# A nanobody against a helical face of a DUF302 domain-containing protein

The surface this nanobody covered on the DUF302 domain-containing protein was mostly helical, with a hydrophobic patch bordered by charged side chains. All structures and binding outcomes here were computed, and none was measured.

Target: MERIIEVHHIALETDADFEDFTKALEQSLGRFDDALLKGIATDPRSVEDRLEKAAGEEGLMLFNVQDHGGLLNLFGTPQKGKQYVLGNPLIAATMTRHDIRAGLYAPLRLFVYAADDGLTRIEYDQPSSLFGQFHHPEVMAVARSLDAKLARLIKKAGLLAAERRAGGSPGTGTQ

Starting nanobody: QVQLVESGGGLVQPGRSLRLSCAASGYISDDKVRAWYRQAPGKQRELVASIGGDGYIIYADSVKGRFTISRDNGKNTVYLQMNSLKPEDTAVYYCNVDVTGYWGQGTQVTVSS

A model of the two together, with the target as the first chain:
Amino acid sequence: MERIIEVHHIALETDADFEDFTKALEQSLGRFDDALLKGIATDPRSVEDRLEKAAGEEGLMLFNVQDHGGLLNLFGTPQKGKQYVLGNPLIAATMTRHDIRAGLYAPLRLFVYAADDGLTRIEYDQPSSLFGQFHHPEVMAVARSLDAKLARLIKKAGLLAAERRAGGSPGTGTQ
Amino acid sequence: QVQLVESGGGLVQPGRSLRLSCAASGYISDDKVRAWYRQAPGKQRELVASIGGDGYIIYADSVKGRFTISRDNGKNTVYLQMNSLKPEDTAVYYCNVDVTGYWGQGTQVTVSS
Repeated sequence: MERIIEVHHIALETDADFEDFTKALEQSLGRFDDALLKGIATDPRSVEDRLEKAAGEEGLMLFNVQDHGGLLNLFGTPQKGKQYVLGNPLIAATMTRHDIRAGLYAPLRLFVYAADDGLTRIEYDQPSSLFGQFHHPEVMAVARSLDAKLARLIKKAGLLAAERRAGGSPGTGTQ
Repeated sequence: QVQLVESGGGLVQPGRSLRLSCAASGYISDDKVRAWYRQAPGKQRELVASIGGDGYIIYADSVKGRFTISRDNGKNTVYLQMNSLKPEDTAVYYCNVDVTGYWGQGTQVTVSS
């Protein structure tokens, strides 16, 4: 069976340098590892506590980074482009408990790349437009919160990247 | 650390109204989602209403047309106006900010003749 869904695609630009922006983004996120989920069937409270402690900015964790730009070294033509997989199992569970199909879009995906015009670009599909297909008020409420969380996360990464350039070497401050 | 305090619950007869308030002790960014949830005895917590920073409002189907969520950012407060109350609205009502973020302690609403 095949169906068509409508998705709102977000494309943003920033003057921030690609390396500064991606470093700021990566440093602001917690780190997810499958080990955080160990014991969930027998001691879910302990798992919840570990996930809460591991979360970073906006309660979000980095699941994976795929360096697509670096992969093009296979052809001698490297570029600047990274796919980020990010989220939080605690947030995801508040949606999947109402419709398990929400798991298709959790964790979230962002793509960050440098354009020839000197701009760093960030693209992603708006969570509420993806999760809205399940027609559940609580899933939509969470998805709307994720829309705002992503927007704030991206804005903060841009601001932090600008502080690095204005303040000189990043090795003299805490990040 | 933000604390959320709900108020306005009580015992009322069917068909009557109540207004719940949730005040925050501390700064909460205007763009964070505020929500009301409820939990009846023996049931799971369920969404009642939410309001986003952009003003987008979501209601549970069971309360549409009877309940109204609103906020006063100047007072860092969110409200739930509950009209035409029914016995099935009996529950502890919780205030929430930012989905998995802050929760209040809850306020009891009992609708009984």

Numbering runs sequentially along each chain, with no antibody scheme. The main target helix presented P137, E138, M140, A141, V142, R144, S145, K149 and R152, with L90 and I91 alongside. Each round made substitutions in the best design so far, called the template, and was compared with it.

## CDR2 and neighbouring positions

In round 1, there was reason to expect that I58→L + Y59→P made binding much weaker. I58 had rested on the target's P137, M140 and A141, while Y59 only grazed P137. The variant could not be placed reliably. Proline may have distorted the backbone, but the two effects were not separated.

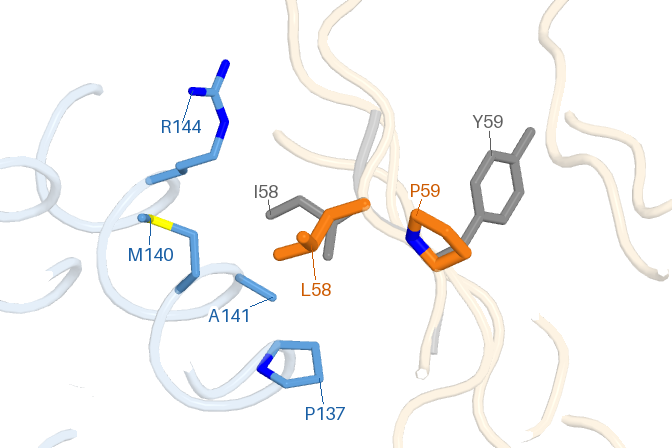
I58→L + Y59→P near target P137, M140, A141 and R144, with old side chains gray, new ones orange and target residues blue. Each close-up shows one of several predicted models, with close polar atoms joined by dashes; the description keeps to bonds found in a majority of the models.

In round 2, incorporating D54→E was predicted to reduce affinity. The CDR2 aspartate had formed a salt bridge with target R144, and no dependable pose emerged with glutamate. Since the charge was unchanged, the extra methylene probably put the carboxylate in a less useful place.

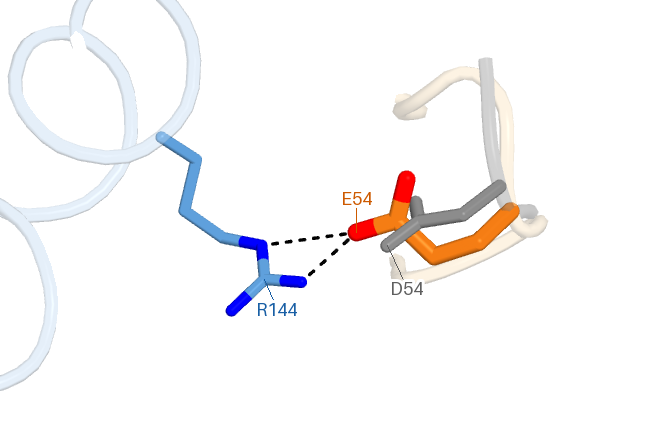
D54→E beside target R144.

After V33→L + I58→V + V99→A in round 3, the modelled binder held on more loosely than the template. V33 in CDR1 had lain against target S145, I58 against P137, M140 and A141, and V99 in CDR3 against V142. One side chain grew and two shrank along the same helix, and the resulting pose was too uncertain to assign blame.

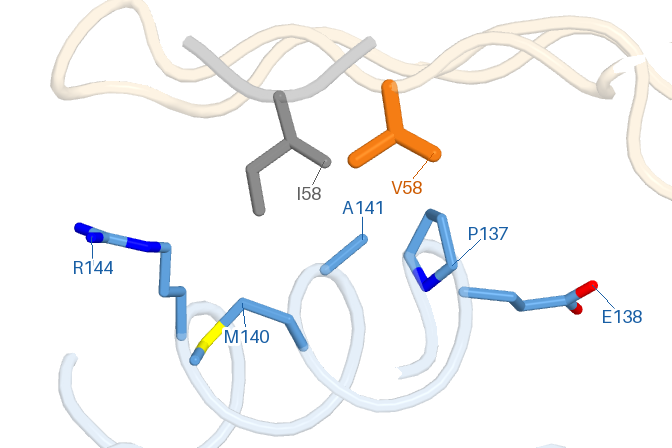
I58→V near target P137, E138, M140, A141 and R144.

The round 4 variant, V33→Q + S50→R + Y59→F, was predicted to bind far less tightly. V33 had met target S145, while S50 and Y59 in CDR2 had only brushed A141 and P137. No trustworthy complex resulted. Long polar side chains at 33 and 50 may have crowded the helix.

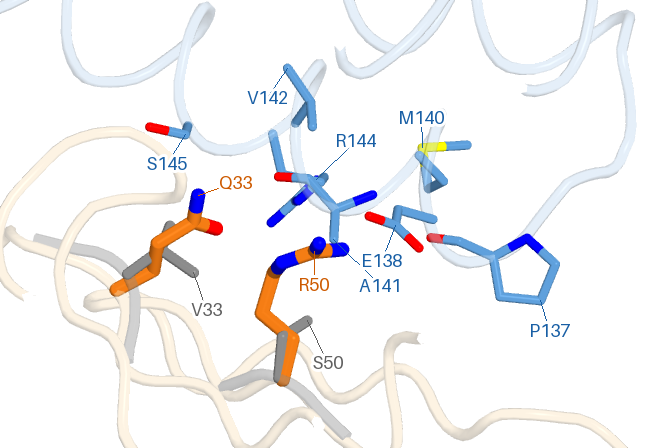
V33→Q + S50→R laid onto the template's pose, along target P137 to S145.

In round 5, D54→E + D98→Q + T100→I made computed binding much worse. D54 had paired with target R144. In CDR3, D98 had paired with K149 and R152, despite the like charge of E58 nearby, and T100 had leaned on L90 and I91. The new pose was unresolved. Losing D98's charge plausibly added to the cost already seen for D54→E.

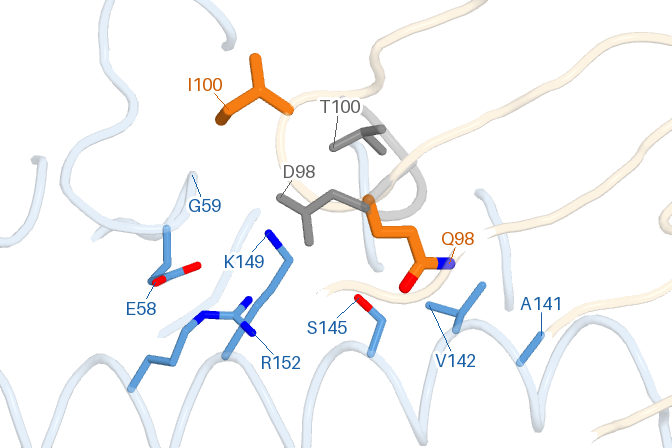
D98→Q + T100→I laid onto the template's pose, near target E58, V142, S145, K149 and R152.

Round 6 tried I58→V alone, with binding expected to be neither stronger nor weaker. Valine kept target P137 and M140 but no longer reached A141. That contact seemed dispensable, which suggested that round 3 had suffered mainly from its other substitutions. The template kept I58.

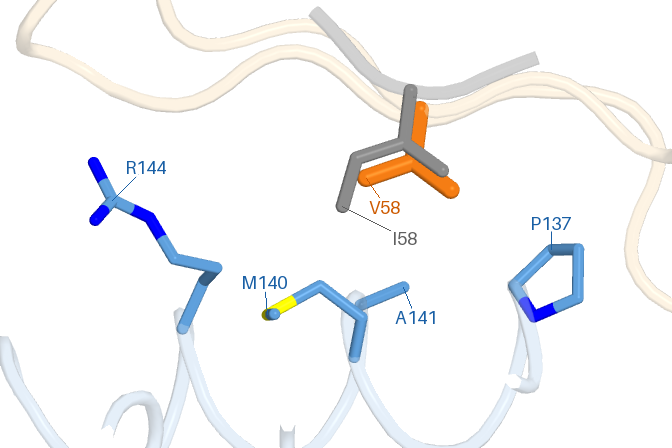
I58→V against target P137, M140, A141 and R144.

Incorporating Y59→R in round 7 lowered predicted affinity and left the binder's placement uncertain. The tyrosine had hardly touched target P137, so the contacts did not explain the loss. It may have supported the nanobody's own structure.

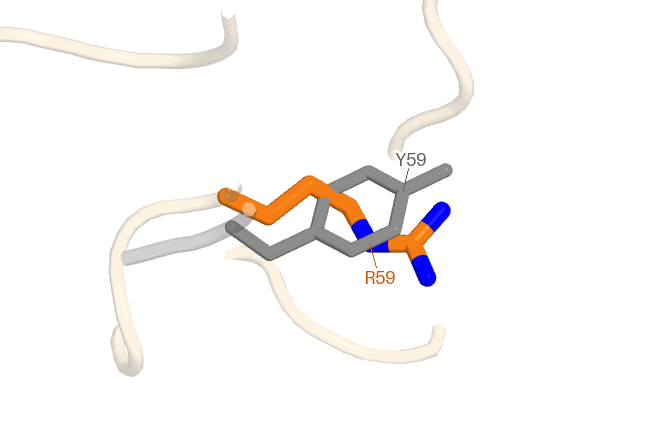
Y59→R, with no target residue close enough to be drawn.

## CDR1 and the patch around R144 and S145

After V33→T in round 8, the binder was predicted to hold on more tightly, and this became the template. Valine had packed against target S145, whereas threonine touched it only lightly. Threonine keeps the branched shape but swaps a methyl for a hydroxyl, which may better suit a polar neighbour, although no new hydrogen bond appeared.

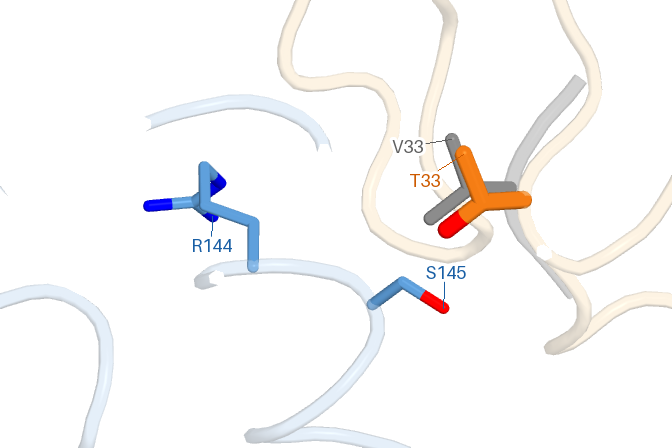
V33→T beside target R144 and S145.

The D30→S variant of round 9 bound less tightly than the template in the prediction. Neither side chain at this CDR1 position made lasting contact with the target, and the binder's D98 even gained packing against K149. The contacts offered no explanation, though an effect on loop shape or long-range attraction was possible.

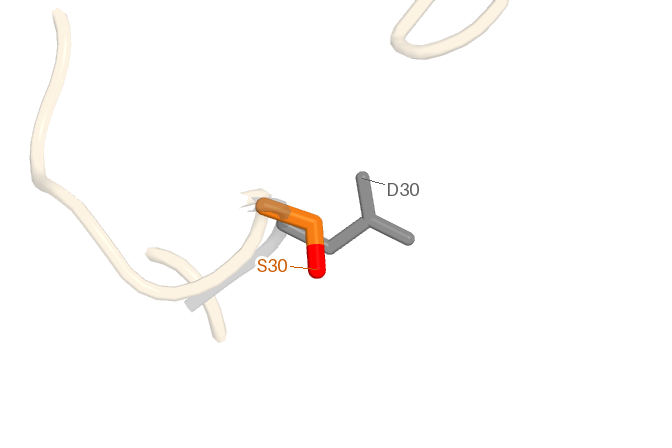
D30→S, with no target residue near enough to show.

In round 10, Y56→I was predicted to make the nanobody bind much worse. The CDR2 tyrosine had lain against target R144, and the isoleucine variant had no convincing pose. A flat aromatic ring can cover an arginine side chain in a way that a branched aliphatic group probably could not match.

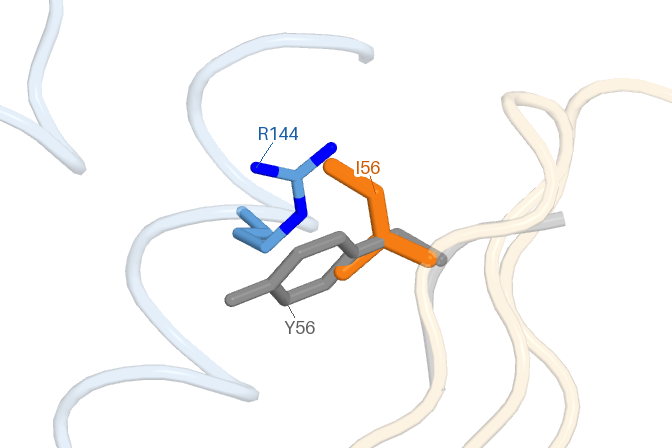
Y56→I laid onto the template's pose, beside target R144.

## CDR3 and the rim of the site

In round 11, there was reason to expect stronger binding from S29→P + V99→F + G101→S, and all three entered the template. Where V99 had reached only target V142, phenylalanine spread over A141, V142 and S145. S101 added a hydrogen bond to E52 that glycine had lacked, while CDR1 position 29 stayed out of contact.

Elsewhere, the binder's framework Y37 gained packing and a hydrogen bond with target E138, and D98 packed against K149. L47 lost its backbone hydrogen bond to E138, and T100 lost I91. The ring's wider coverage was an appealing explanation, but this round could not apportion credit.

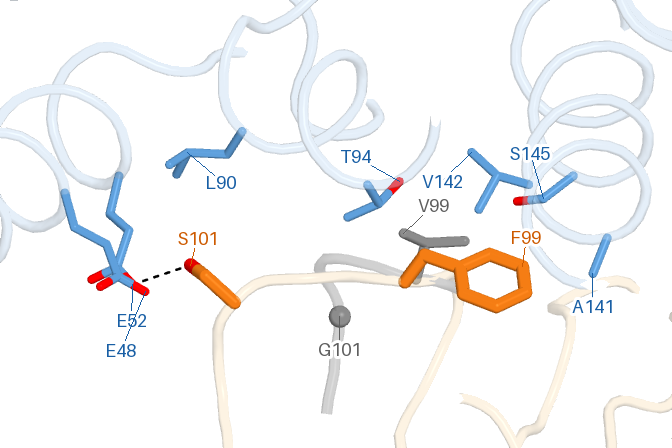
V99→F + G101→S near target E52, L90, A141, V142 and S145.

Incorporating D54→E + F99→Y + S101→I in round 12 sharply reduced predicted affinity, and no reliable pose was found. The substitutions lengthened the partner of target R144, added a hydroxyl to the ring covering A141, V142 and S145, and removed the hydroxyl that bonded to E52. D54→E had already been costly alone, so tyrosine could not be judged separately.

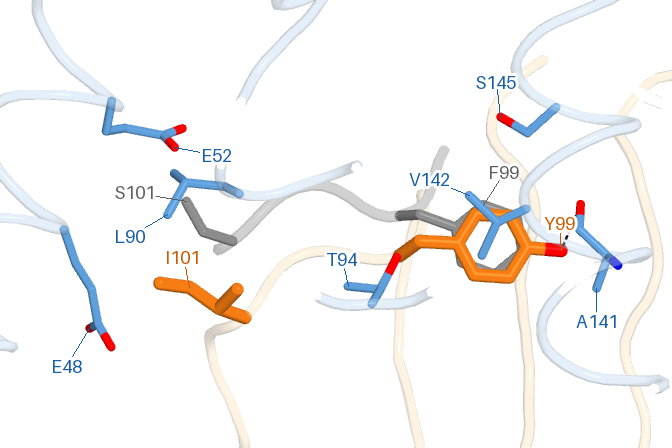
F99→Y + S101→I near target E52, L90, A141, V142 and S145.

After K32→Y + S101→K in round 13, the modelled grip was tighter, and both substitutions were carried forward. K32 in CDR1 had formed a salt bridge with target E58 but also sat near the positive R152. Tyrosine packed against R152 instead, plausibly trading repulsion for a ring-to-arginine contact. K101 gave up the bond to E52 and found no steady partner.

The binder's T100 now packed on both L90 and I91. D98 moved clear of E58 but lost its packing on K149 and a hydrogen bond to S145. Neither substitution was tested alone.

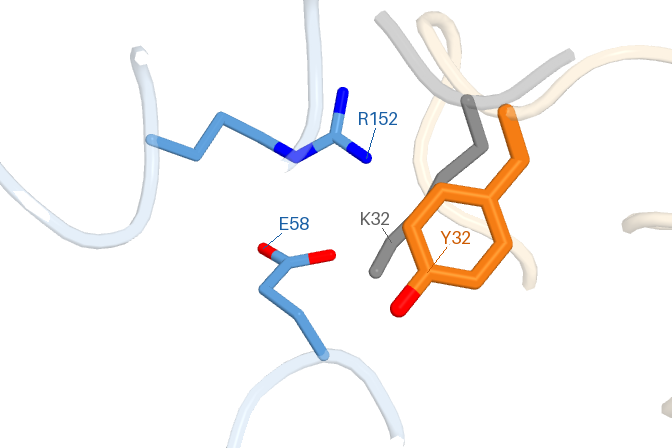
K32→Y beside target E58 and R152.

## The helix face around V142 and S145

The round 14 variant, D54→G + F99→I, was predicted to bind far less tightly. Glycine abandoned the salt bridge to target R144, and isoleucine kept V142 and S145 but missed A141. The binder's Y37 also lost its hold on E138, while L47 regained its backbone bond there. Either substitution could have driven the decline.

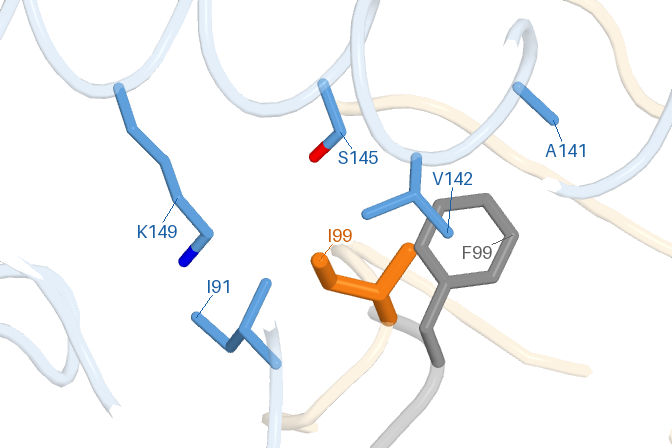
F99→I near target I91, A141, V142, S145 and K149.

In round 15, D31→N + F99→L + T100→Y made computed binding much worse. In CDR1, N31 still packed on target R152 and made a backbone hydrogen bond to it, but the salt bridge was gone. L99 kept V142 and S145 and reached I91 and K149, but left A141. Y100 kept I91, lost L90 and hydrogen-bonded to N88. At E138, L47's backbone bond replaced Y37's hydrogen bond. The new contacts apparently did not make up for the lost ones.

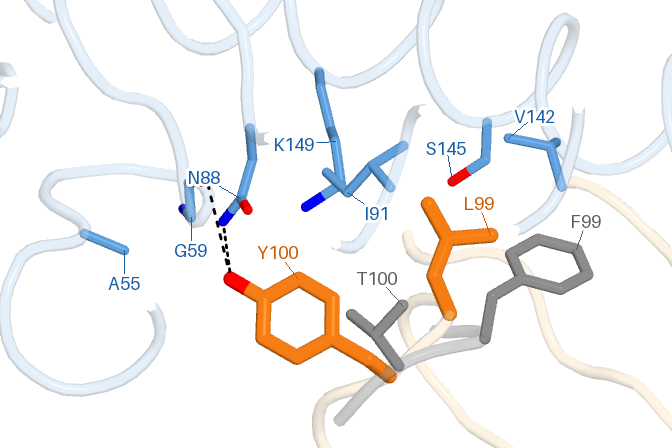
F99→L + T100→Y near target N88, I91, V142, S145 and K149.

Round 16 gave reason to expect much weaker binding from F99→A alone. Alanine lost target A141 and only skimmed V142 and S145. The binder's Y37 lost its hydrogen bond to E138, and T100 left L90. L47's backbone bond returned, and D98 gained a salt bridge with R152 while nearing E58 again. This isolated the importance of F99, whose ring probably both filled the patch and set the binder's seating.

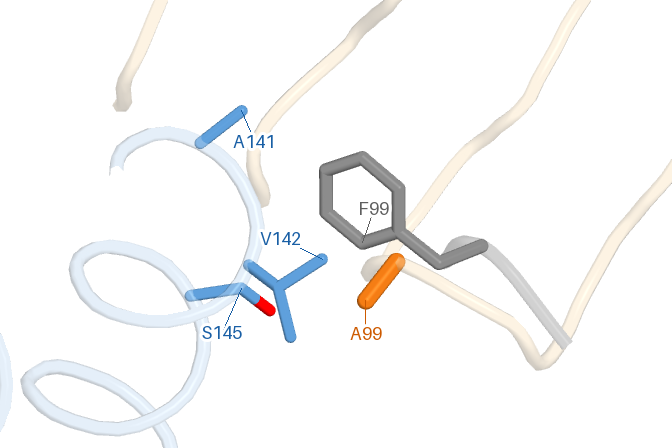
F99→A over target A141, V142 and S145.

Incorporating T33→V + I58→V + F99→V in round 17 greatly reduced predicted affinity. V33 packed more closely on target S145, V58 kept P137 and A141 but lost M140, and V99 reached only V142. Again L47's bond to E138 replaced Y37's, and T100 left L90. I58→V had been neutral earlier, so the reversions at 33 and 99 were the likelier causes.

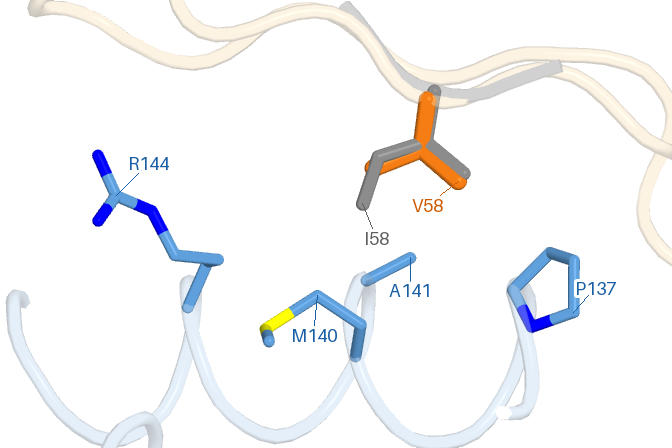
I58→V near target P137, M140, A141 and R144.

After T33→G in round 18, the binder was expected to hold on far more loosely. The light touch on target S145 vanished, the binder's D31 stopped packing on R152, and Y37 let go of E138. D98 gained a hydrogen bond to S145 and a salt bridge with R152, apparently without compensating. Threonine may have mattered more for shaping CDR1 than for direct contact.

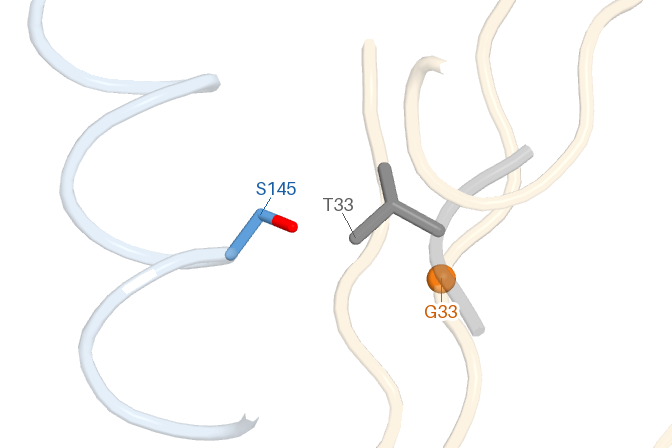
T33→G beside target S145.

## The whole interface

The best design was the round 13 template, which differed from the start by S29→P + K32→Y + V33→T + V99→F + G101→K. It had a confidently modelled interface and was predicted to bind far better than the starting nanobody.

Final nanobody: QVQLVESGGGLVQPGRSLRLSCAASGYIPDDYTRAWYRQAPGKQRELVASIGGDGYIIYADSVKGRFTISRDNGKNTVYLQMNSLKPEDTAVYYCNVDFTKYWGQGTQVTVSS

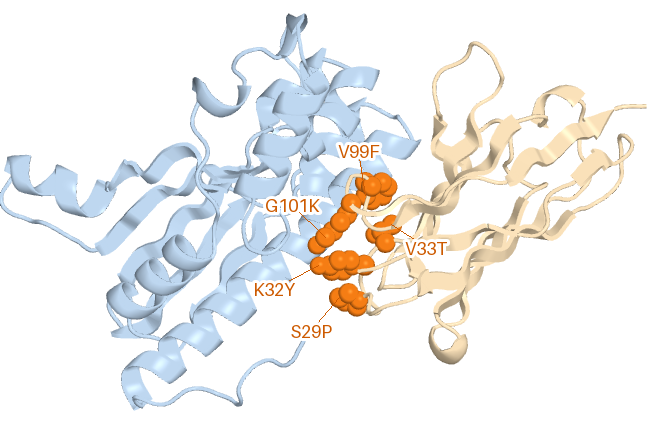
The final complex, with the target pale blue, the binder pale orange and side chains that differ from the start as orange spheres.

The predictions favored a hydrophobic centre, with the binder's F99 across target A141, V142 and S145, and I58 on P137, M140 and A141. Valine was tolerated at 58, while position 33 did best with a small, polar, branched threonine. T100 covered L90 and I91, and framework Y37 and L47 met E138.

Around that centre, the predictions favored a short acid and an aromatic ring at each target arginine: D54 and Y56 at R144, and D31 and Y32 at R152. D98 supplied an acid for K149. Single substitutions supported the R144 pair, whereas positions 31, 32, 98 and 100 changed only in combinations.

The changes to avoid, on these predictions, were shrinking F99, lengthening D54, removing the ring at 56 and putting glycine at 33. D30 and Y59 were also best left alone, despite making little or no contact with the target.